# Fitting a Helical Minibinder to HrcA

The surface this binder covers on HrcA, a bacterial heat-inducible transcription repressor, consists mostly of β-strands. They present valine, leucine and isoleucine side chains among polar and charged ones, with loops and helices bordering the site. The 93-residue minibinder lays its second and third helices across this surface.

Target sequence: MSATEKRRYEVLRAIVADYIASQEPVGSKSLLERHKLNVSSATIRNDMSVLESDGFIVQEHASSGRVPTERGYRLFVDSIHDIKPLSLAERRAILGFLEGGVDLEDVLRRSVQLLSQLTHQAAVVQLPTLKTARVKHCEVVPLSPMRLLLVLITDTGRVDQRNVELEEPLAAEEVNVLRDLLNGALGEKTLTAASDALEELAQQAPTDIRDAMRRCCDVLVNTLVDQPSDRLILAGTSNLTRLSRETSASLPMVLEALEEQVVMLKLLSNVTDLDQVRVHIGGENEDIELRSATVITTGYGSQGSALGGLGVVGPTYMDYSGTISKVSAVAKYVGRVLAGE

Starting binder sequence: GVEEFLEFLDELEEEFTEEMERVFEEHFENPKIYFMFIRVFVKYIRRGAKRLFALRDEEPEEYERLIDLFQEFLRRLRRIMRRFYRRWKRRLQ

Predicted structure:
Amino acid sequence: MSATEKRRYEVLRAIVADYIASQEPVGSKSLLERHKLNVSSATIRNDMSVLESDGFIVQEHASSGRVPTERGYRLFVDSIHDIKPLSLAERRAILGFLEGGVDLEDVLRRSVQLLSQLTHQAAVVQLPTLKTARVKHCEVVPLSPMRLLLVLITDTGRVDQRNVELEEPLAAEEVNVLRDLLNGALGEKTLTAASDALEELAQQAPTDIRDAMRRCCDVLVNTLVDQPSDRLILAGTSNLTRLSRETSASLPMVLEALEEQVVMLKLLSNVTDLDQVRVHIGGENEDIELRSATVITTGYGSQGSALGGLGVVGPTYMDYSGTISKVSAVAKYVGRVLAGE
Amino acid sequence: GVEEFLEFLDELEEEFTEEMERVFEEHFENPKIYFMFIRVFVKYIRRGAKRLFALRDEEPEEYERLIDLFQEFLRRLRRIMRRFYRRWKRRLQ
Repeated sequence: MSATEKRRYEVLRAIVADYIASQEPVGSKSLLERHKLNVSSATIRNDMSVLESDGFIVQEHASSGRVPTERGYRLFVDSIHDIKPLSLAERRAILGFLEGGVDLEDVLRRSVQLLSQLTHQAAVVQLPTLKTARVKHCEVVPLSPMRLLLVLITDTGRVDQRNVELEEPLAAEEVNVLRDLLNGALGEKTLTAASDALEELAQQAPTDIRDAMRRCCDVLVNTLVDQPSDRLILAGTSNLTRLSRETSASLPMVLEALEEQVVMLKLLSNVTDLDQVRVHIGGENEDIELRSATVITTGYGSQGSALGGLGVVGPTYMDYSGTISKVSAVAKYVGRVLAGE
Repeated sequence: GVEEFLEFLDELEEEFTEEMERVFEEHFENPKIYFMFIRVFVKYIRRGAKRLFALRDEEPEEYERLIDLFQEFLRRLRRIMRRFYRRWKRRLQ
């Protein structure tokens, strides 16, 4: 990074820091007064002009100061080299509060309540599957002779919908045979046992439906084997009122998206490392209801593998460094509490 | 058309909700109520699917859009069933 690029990054950091603190557009005069940037006011204005030209800040109205864009926040987040550690008091509070939990679910509920309080954001945690779910029904809906919709239903109320494309059309009677064989193989089995049964069924199906059965079984196995829990606990949803001022999505729509969207579960479950924090800013979120929000997530678990995810959702002007630190710490201490059980 | 199918799905959703409410109120203390919820859900999947498939030849140019509407309908029914499941679990406590 050149000296000029480093200086412009420091101006961007100052703009982001001031905007997070005040939520008012930032001018060059206030930057010079509040930050020790060691440059002239003219240099700051030039740096701001370049940052605006590059799309990292924007002037919303003529004669107003500047506000960060999503690209500006992304550059800021990617440039965080050191995450500020929590204070000793904060660490003591986290551990003491979580140790008060009487079971896994209570520890997780406490963790999300605490995370919301520490970050002033809405917080979410994905519960692990605590008991083995069983398949109750797999409905097969012919959408066309070459397209099927599978609807998998479990004893916990979970419903999954998956499309299957066929190479050859199926007659209605062949769909009935396929449905009957699937339900015979899957019925009342745990998700793990169902996966084994599907592999056998794919090889043993009648010749005239064998390709279609293989395709259905492949889709269902992928659905069953690595599917994260779809149960979430939320806290601090009142903090989402700041988000509704900046988006066209209503608060109920954002809450429903948080509770029902497969994308949110994927964000929580996509961690491959317990200490890897992921940040999705504004338009980086695939769900349209979250495209004005920032989502910060990480995994929690024990024995080197994640049991689920936790994180926060809030406005794009959140305190990124502080929030990342708190999400990481809470996940780490949840893991420690779970290991002691 | 598309509008008529959407109205049909809206009517099915209302009927589904009413039947779910009846099952909930009549069978709250029955430990097998969960199977009754699933049976109702499958019934309405099949009713929607039957109408959808019948429209395949009548509306060939719109059929992909009709499929999308049906899949969204299923997502709405899923949300409704989850709400009844949660209501039932809370009442047991």

Every structure and outcome here comes from computation, and no affinity has been measured. Each trial makes a mutation in the running best, which at first is the starting design. Residues numbered up to 93 are the binder's, and all higher numbers are the target's.

## Helix 2 along the target's strands

Trial 1. Binder Arg46 rests against target Glu139 and forms a salt bridge with it, but also lies near the like-charged Arg179. Could you tell me whether Arg46Tyr improves the predicted affinity?

Result: No, predicted affinity drops sharply, and the variant has no reliable pose. Tyrosine removes the like-charge pairing but cannot form the salt bridge, which probably matters more.

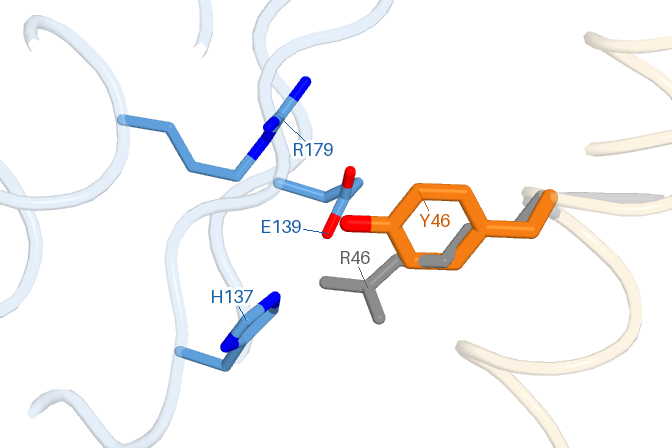
Arg46Tyr laid onto the earlier pose, with the old side chain gray, the new one orange, and target His137, Glu139 and Arg179 blue. These views use one predicted model apiece and draw its polar contacts as dashes; the description keeps to bonds found in a majority of the models.

Trial 2. Binder Val42 sits against target His137. Does Val42Met leave the predicted affinity intact?

Result: No, predicted affinity drops. The binder's placement becomes uncertain, so contacts offer no explanation, though the longer methionine may be hard to accommodate.

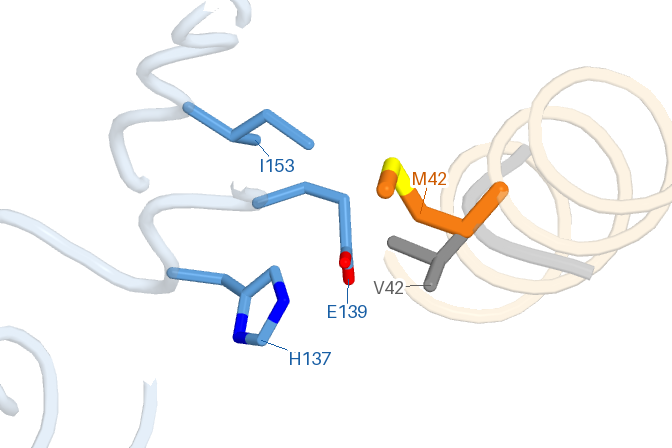
Val42Met with target His137, Glu139 and Ile153.

Trial 3. Binder Ala49 touches target Val141. Were the binder to carry Ala49Asn, how would it fare relative to the running best?

Result: Likely far better, and Ala49Asn is carried forward. Asn49 keeps the Val141 contact, reaches Pro142 and hydrogen bonds to its backbone. The pose shifts, costing binder Tyr34 its packing against Thr154, Phe35 its contact with Lys136, and Gln71 its hydrogen bond to Asn163. A compact amide that can reach the target backbone seems to outweigh these losses.

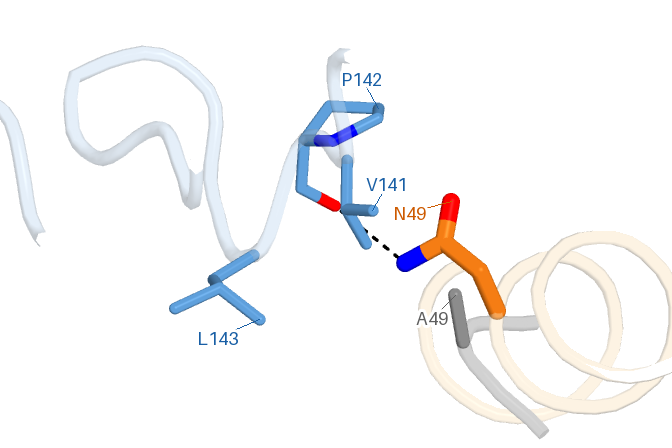
Ala49Asn with target Val141, Pro142 and Leu143.

Trial 4. In the shifted pose, binder Arg46 still pairs with target Glu139, close to Arg179. Can you say whether Arg46Met improves the computed affinity?

Result: No, computed affinity falls steeply, and no dependable pose emerges. Methionine is long and flexible but neutral, suggesting that reach cannot replace positive charge here.

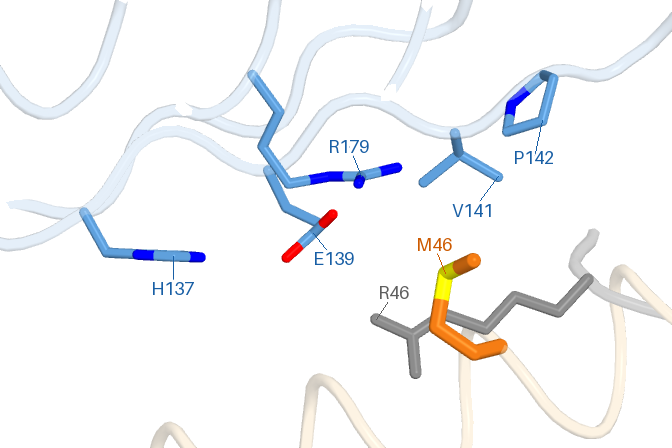
Arg46Met with target His137, Glu139, Val141, Pro142 and Arg179.

## The middle of helix 3 and the later turns of helix 2

Trial 5. Binder Leu74, on helix 3, only grazes target Leu149 and Gln161. Does Leu74His preserve the modelled affinity?

Result: No, modelled affinity drops a long way, and the binder cannot be placed with confidence. A rigid, polar ring may suit the space beside Leu149 poorly, or may disturb the binder's own packing.

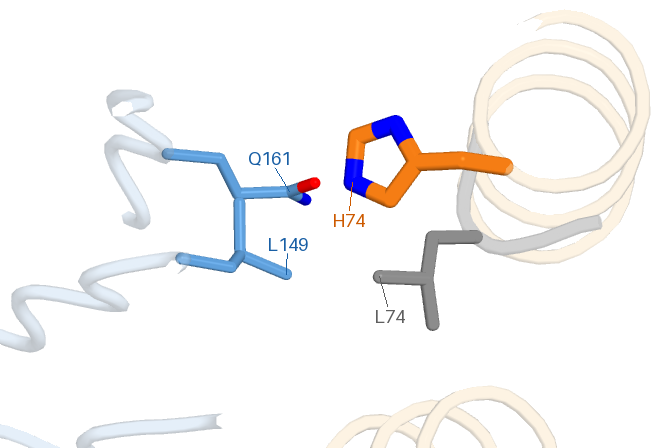
Leu74His with target Leu149 and Gln161.

Trial 6. Binder Phe53, on helix 2, lies across target Pro142, Leu143, Ser144 and Pro145. How would a binder carrying Phe53Leu compare with the running best?

Result: Likely better, so Phe53Leu is kept. Leu53 touches just Pro142, and binder Asn49 stops packing against that proline while retaining its hydrogen bond. The reduced contact does not explain the gain; perhaps the smaller side chain settles more easily where the strand meets a loop.

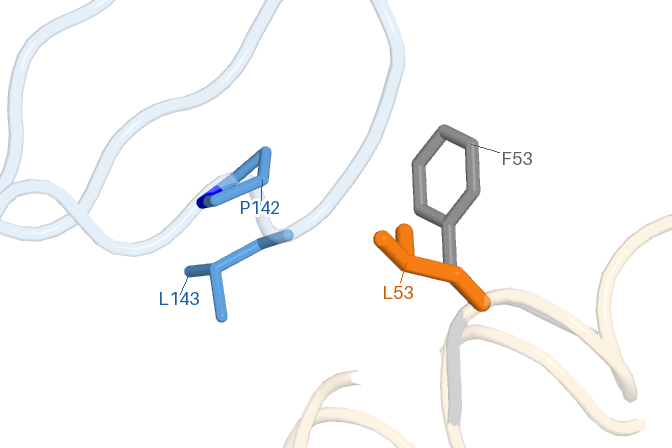
Phe53Leu with target Pro142 and Leu143, the old binder laid onto the new pose.

Trial 7. Binder Arg46 remains salt-bridged to target Glu139, with Arg179 nearby. Would you expect Arg46Trp to improve the predicted affinity?

Result: No, predicted affinity is far lower, again without a trustworthy pose. Tyrosine, methionine and tryptophan differ in shape but all lack charge, which points to the lost salt bridge as the shared cause.

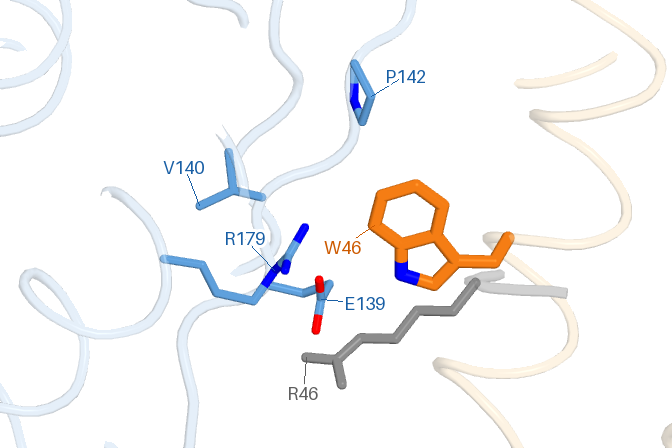
Arg46Trp with target Glu139, Val140, Pro142 and Arg179.

Trial 8. Binder Asn49 touches target Val141 and hydrogen bonds to the Pro142 backbone. Does Asn49His leave the computed affinity intact?

Result: No, computed affinity drops sharply. His49 keeps those interactions and also presses against Pro142, but binder Ile45, Leu53 and Arg56 lose contact with Val141, Pro142 and Pro145, respectively. The bulkier ring probably props the helix away, so the hydrogen bond seems useful only from a side chain that fits.

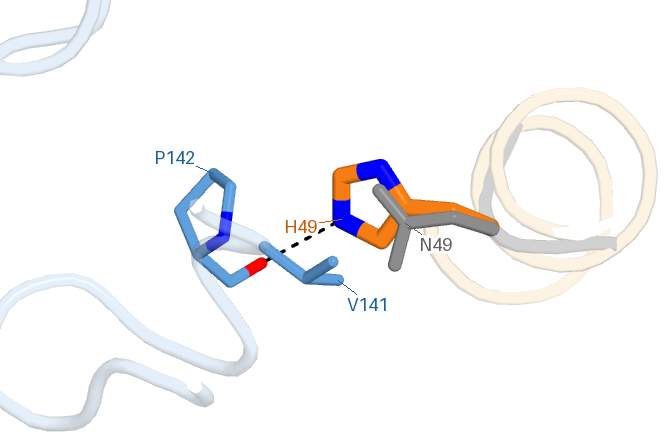
Asn49His with target Val141 and Pro142, the old binder laid onto the new pose.

## The hydrophobic strand face and its margins

Trial 9. Binder Met81, on helix 3, makes no consistent contact with the target. Were the binder to carry Met81Phe, how would it fare against the running best?

Result: Likely better, and Met81Phe joins the running best. The ring lies against target Ile153 and Val159, nonpolar side chains well suited to it. Binder Tyr34 gains a hydrogen bond to the Gly157 backbone, the Leu74 backbone gains one to Gln161, and Arg82 forms a salt bridge with Asp230. Covering this hydrophobic patch plausibly steadies the surrounding interface.

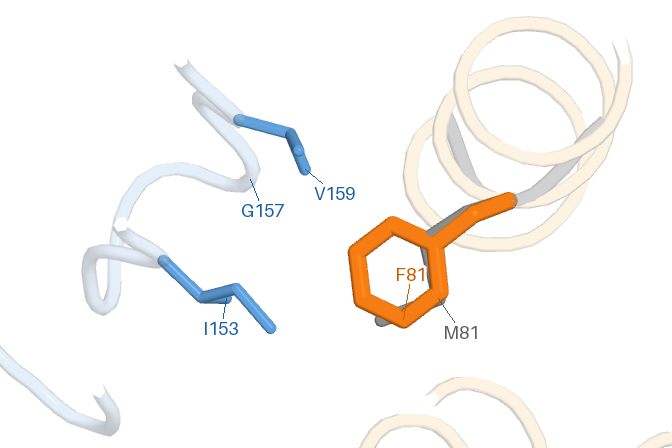
Met81Phe with target Ile153, Gly157 and Val159, the old binder laid onto the new pose.

Trial 10. Binder Leu74 now hydrogen bonds through its backbone to target Gln161. Could you tell me whether Leu74Val improves the modelled affinity?

Result: No, modelled affinity is steady, and Leu74 stays. Val74 nestles against Leu149 and Gln161. Binder Val42 gains contact with Glu139 and the Gln71 backbone bonds to Gln161, while Arg78 loses its hydrogen bond to the Val159 backbone. Given the histidine result, this position appears to prefer aliphatic side chains, with some latitude in size.

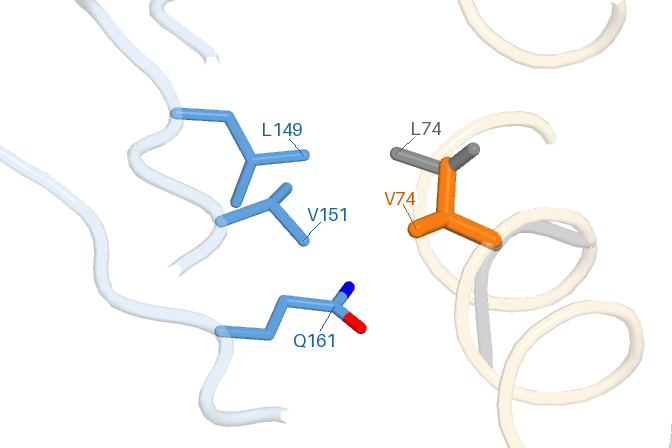
Leu74Val with target Leu149, Val151 and Gln161, the old binder laid onto the new pose.

Trial 11. Binder Arg56, on helix 2, leans on target Pro145 in a loop. Does Arg56Glu leave the predicted affinity intact?

Result: Yes, predicted affinity is intact, and the running best is unchanged. Glu56 merely brushes Ser144 and Pro145, and binder Arg78 loses its hydrogen bond to Val159. Charge reversal probably matters little because Arg56 has no charged partner on the target.

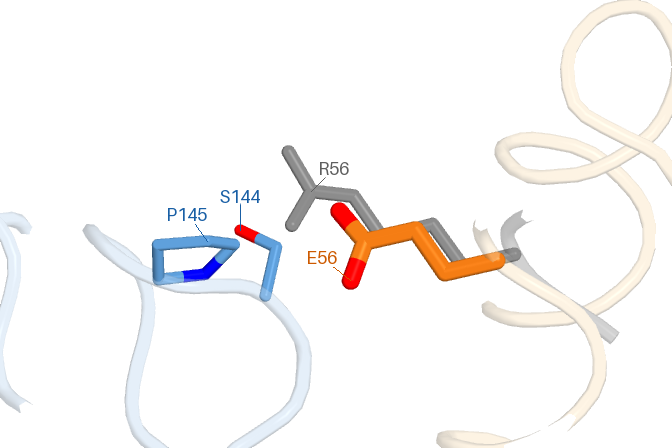
Arg56Glu with target Ser144 and Pro145.

Trial 12. Binder Val42 still contacts target His137. With Val42Phe, how would the binder fare relative to the running best?

Result: Likely worse. Phe42 reaches His137, Glu139, Val151 and Ile153, but the pose shifts. Binder Arg46 moves clear of Arg179, while Arg78 loses its hydrogen bond to Val159 and Arg82 its salt bridge with Asp230. Together with methionine, this suggests that bulk at position 42 disturbs the overall fit even when it adds local contact.

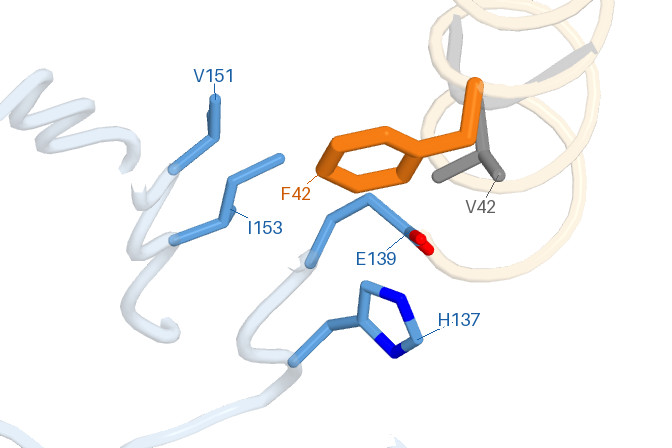
Val42Phe with target His137, Glu139, Val151 and Ile153, the old binder laid onto the new pose.

## The target's loops and the strand at Val159

Trial 13. Binder Tyr85, on helix 3, covers target Thr156 and Gly157 and hydrogen bonds to the Thr156 backbone. Can you say whether Tyr85His improves the computed affinity?

Result: No, computed affinity holds level, and Tyr85 stays. His85 covers the same loop residues without the hydrogen bond, so a ring against the loop may be enough.

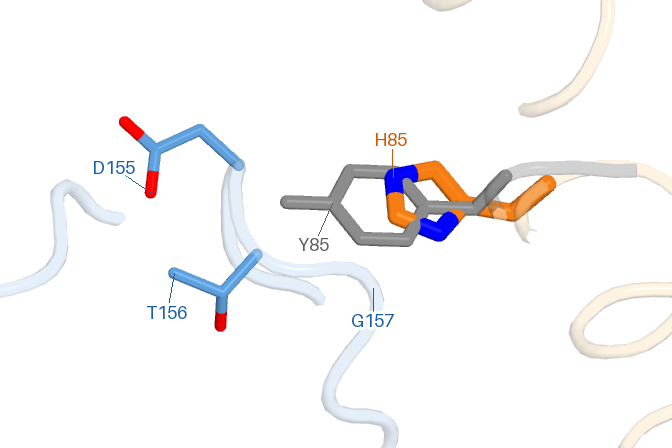
Tyr85His with target Asp155, Thr156 and Gly157.

Trial 14. Binder Arg78, on helix 3, lies against target Val159 and hydrogen bonds to its backbone. Does Arg78Ala preserve the predicted affinity?

Result: Yes, predicted affinity is about the same, and the running best stands. Ala78 still touches Val159, which suggests that arginine's length, charge and hydrogen bond add little overall.

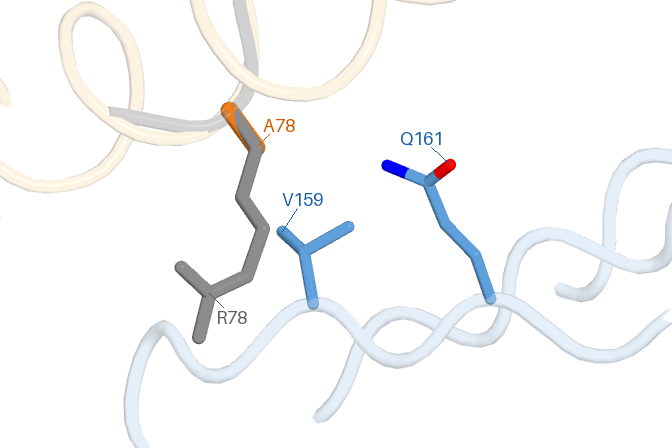
Arg78Ala with target Val159 and Gln161, the old binder laid onto the new pose.

Trial 15. Binder Arg56 still rests on target Pro145. Were the binder to carry Arg56Gln, how would it compare with the running best?

Result: Likely on par, so Arg56 remains. Gln56 makes only glancing contact with Ser144 and Pro145. Positive, negative and neutral side chains fare alike, as would be expected of a peripheral position.

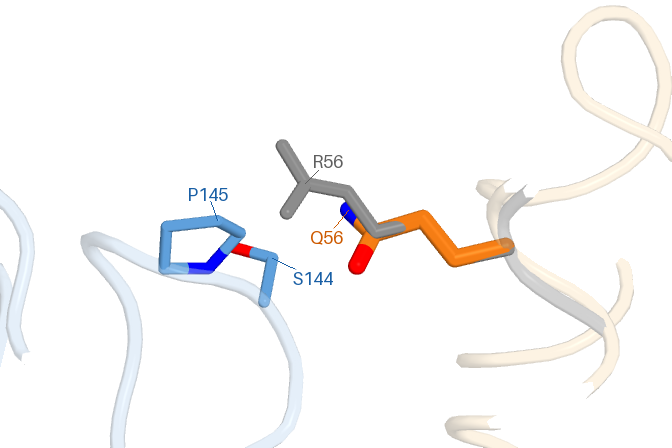
Arg56Gln with target Ser144 and Pro145, the old binder laid onto the new pose.

Trial 16. Binder Arg78 contacts target Val159 and bonds to its backbone. Would you expect Arg78Asn to improve the modelled affinity?

Result: No, modelled affinity is steady, and Arg78 is retained. Asn78 touches Val159 without the hydrogen bond. Binder Tyr34 gains contact with Lys136, while the Leu74 backbone bond to Gln161 and the Arg82 salt bridge with Asp230 disappear. These polar links appear dispensable in this setting.

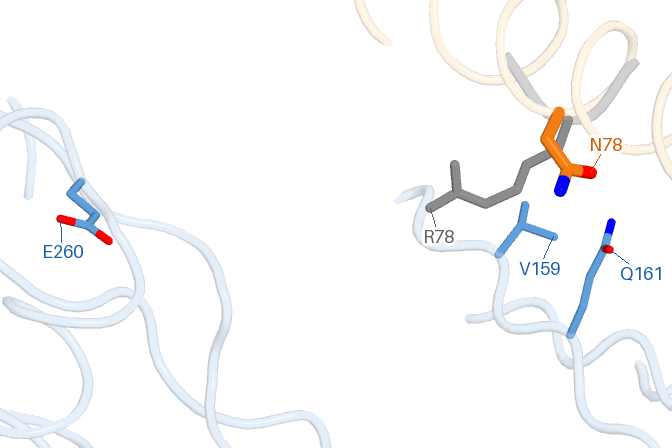
Arg78Asn with target Val159, Gln161 and Glu260.

Trial 17. Binder Tyr85 sits over target Thr156 and Gly157, bonded to the Thr156 backbone. Does Tyr85Phe leave the computed affinity intact?

Result: Yes, computed affinity is intact, and the running best is unchanged. Phe85 keeps the loop packing but lacks the hydrogen bond, and binder Arg78 loses its own bond to Val159. As with histidine, the tyrosine hydroxyl seems unnecessary.

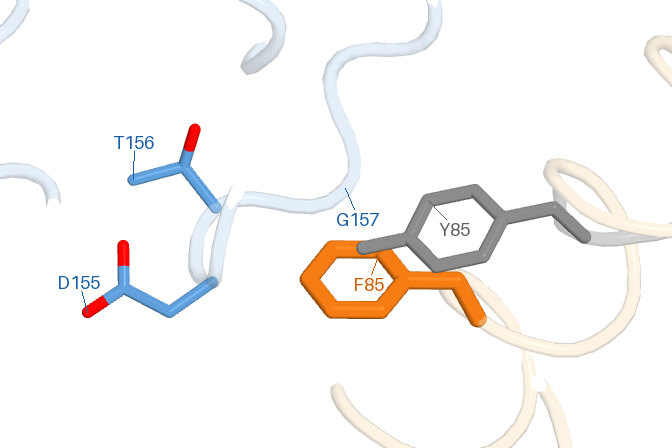
Tyr85Phe with target Asp155, Thr156 and Gly157.

## The interface as a whole

The overall best design carries Ala49Asn, Phe53Leu and Met81Phe. It ranks far above the starting design, and its interface is predicted with confidence.

Final binder sequence: GVEEFLEFLDELEEEFTEEMERVFEEHFENPKIYFMFIRVFVKYIRRGNKRLLALRDEEPEEYERLIDLFQEFLRRLRRIFRRFYRRWKRRLQ

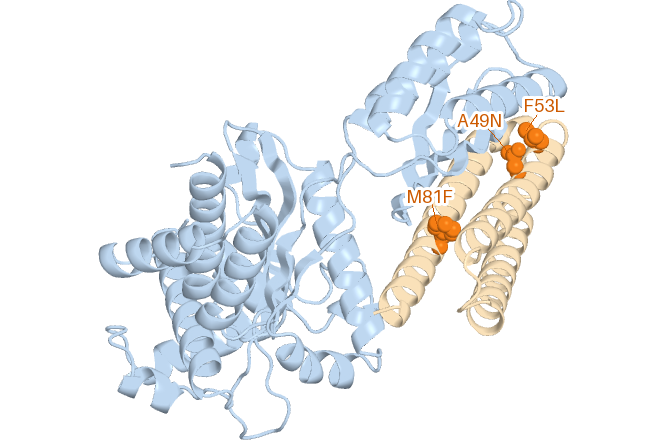
The whole final complex, with the target pale blue, the binder pale orange, and side chains that differ from the start as orange spheres.

The predictions favor a binder that covers HrcA's strands with nonpolar side chains. Phenylalanine at binder position 81 suits target Ile153 and Val159, leucine is preferred to phenylalanine at 53, and leucine or valine serves at 74. Binder Ile38, Phe41, Ile45, Ile67 and Phe70 complete this face, while Glu64 pairs with target Arg147, and Arg82, Arg86 and Arg90 meet acidic target residues. None of these positions is mutated, so their individual importance is untested.

The polar side chains most clearly favored are arginine at binder position 46, opposite target Glu139, and a compact asparagine at 49, bonded to the Pro142 backbone. Positions 56 and 78 tolerate every replacement tried, and 85 accepts other aromatic rings. The predictions argue against neutral hydrophobic replacements for Arg46, histidine at 49 or 74, and bulky side chains in place of Val42.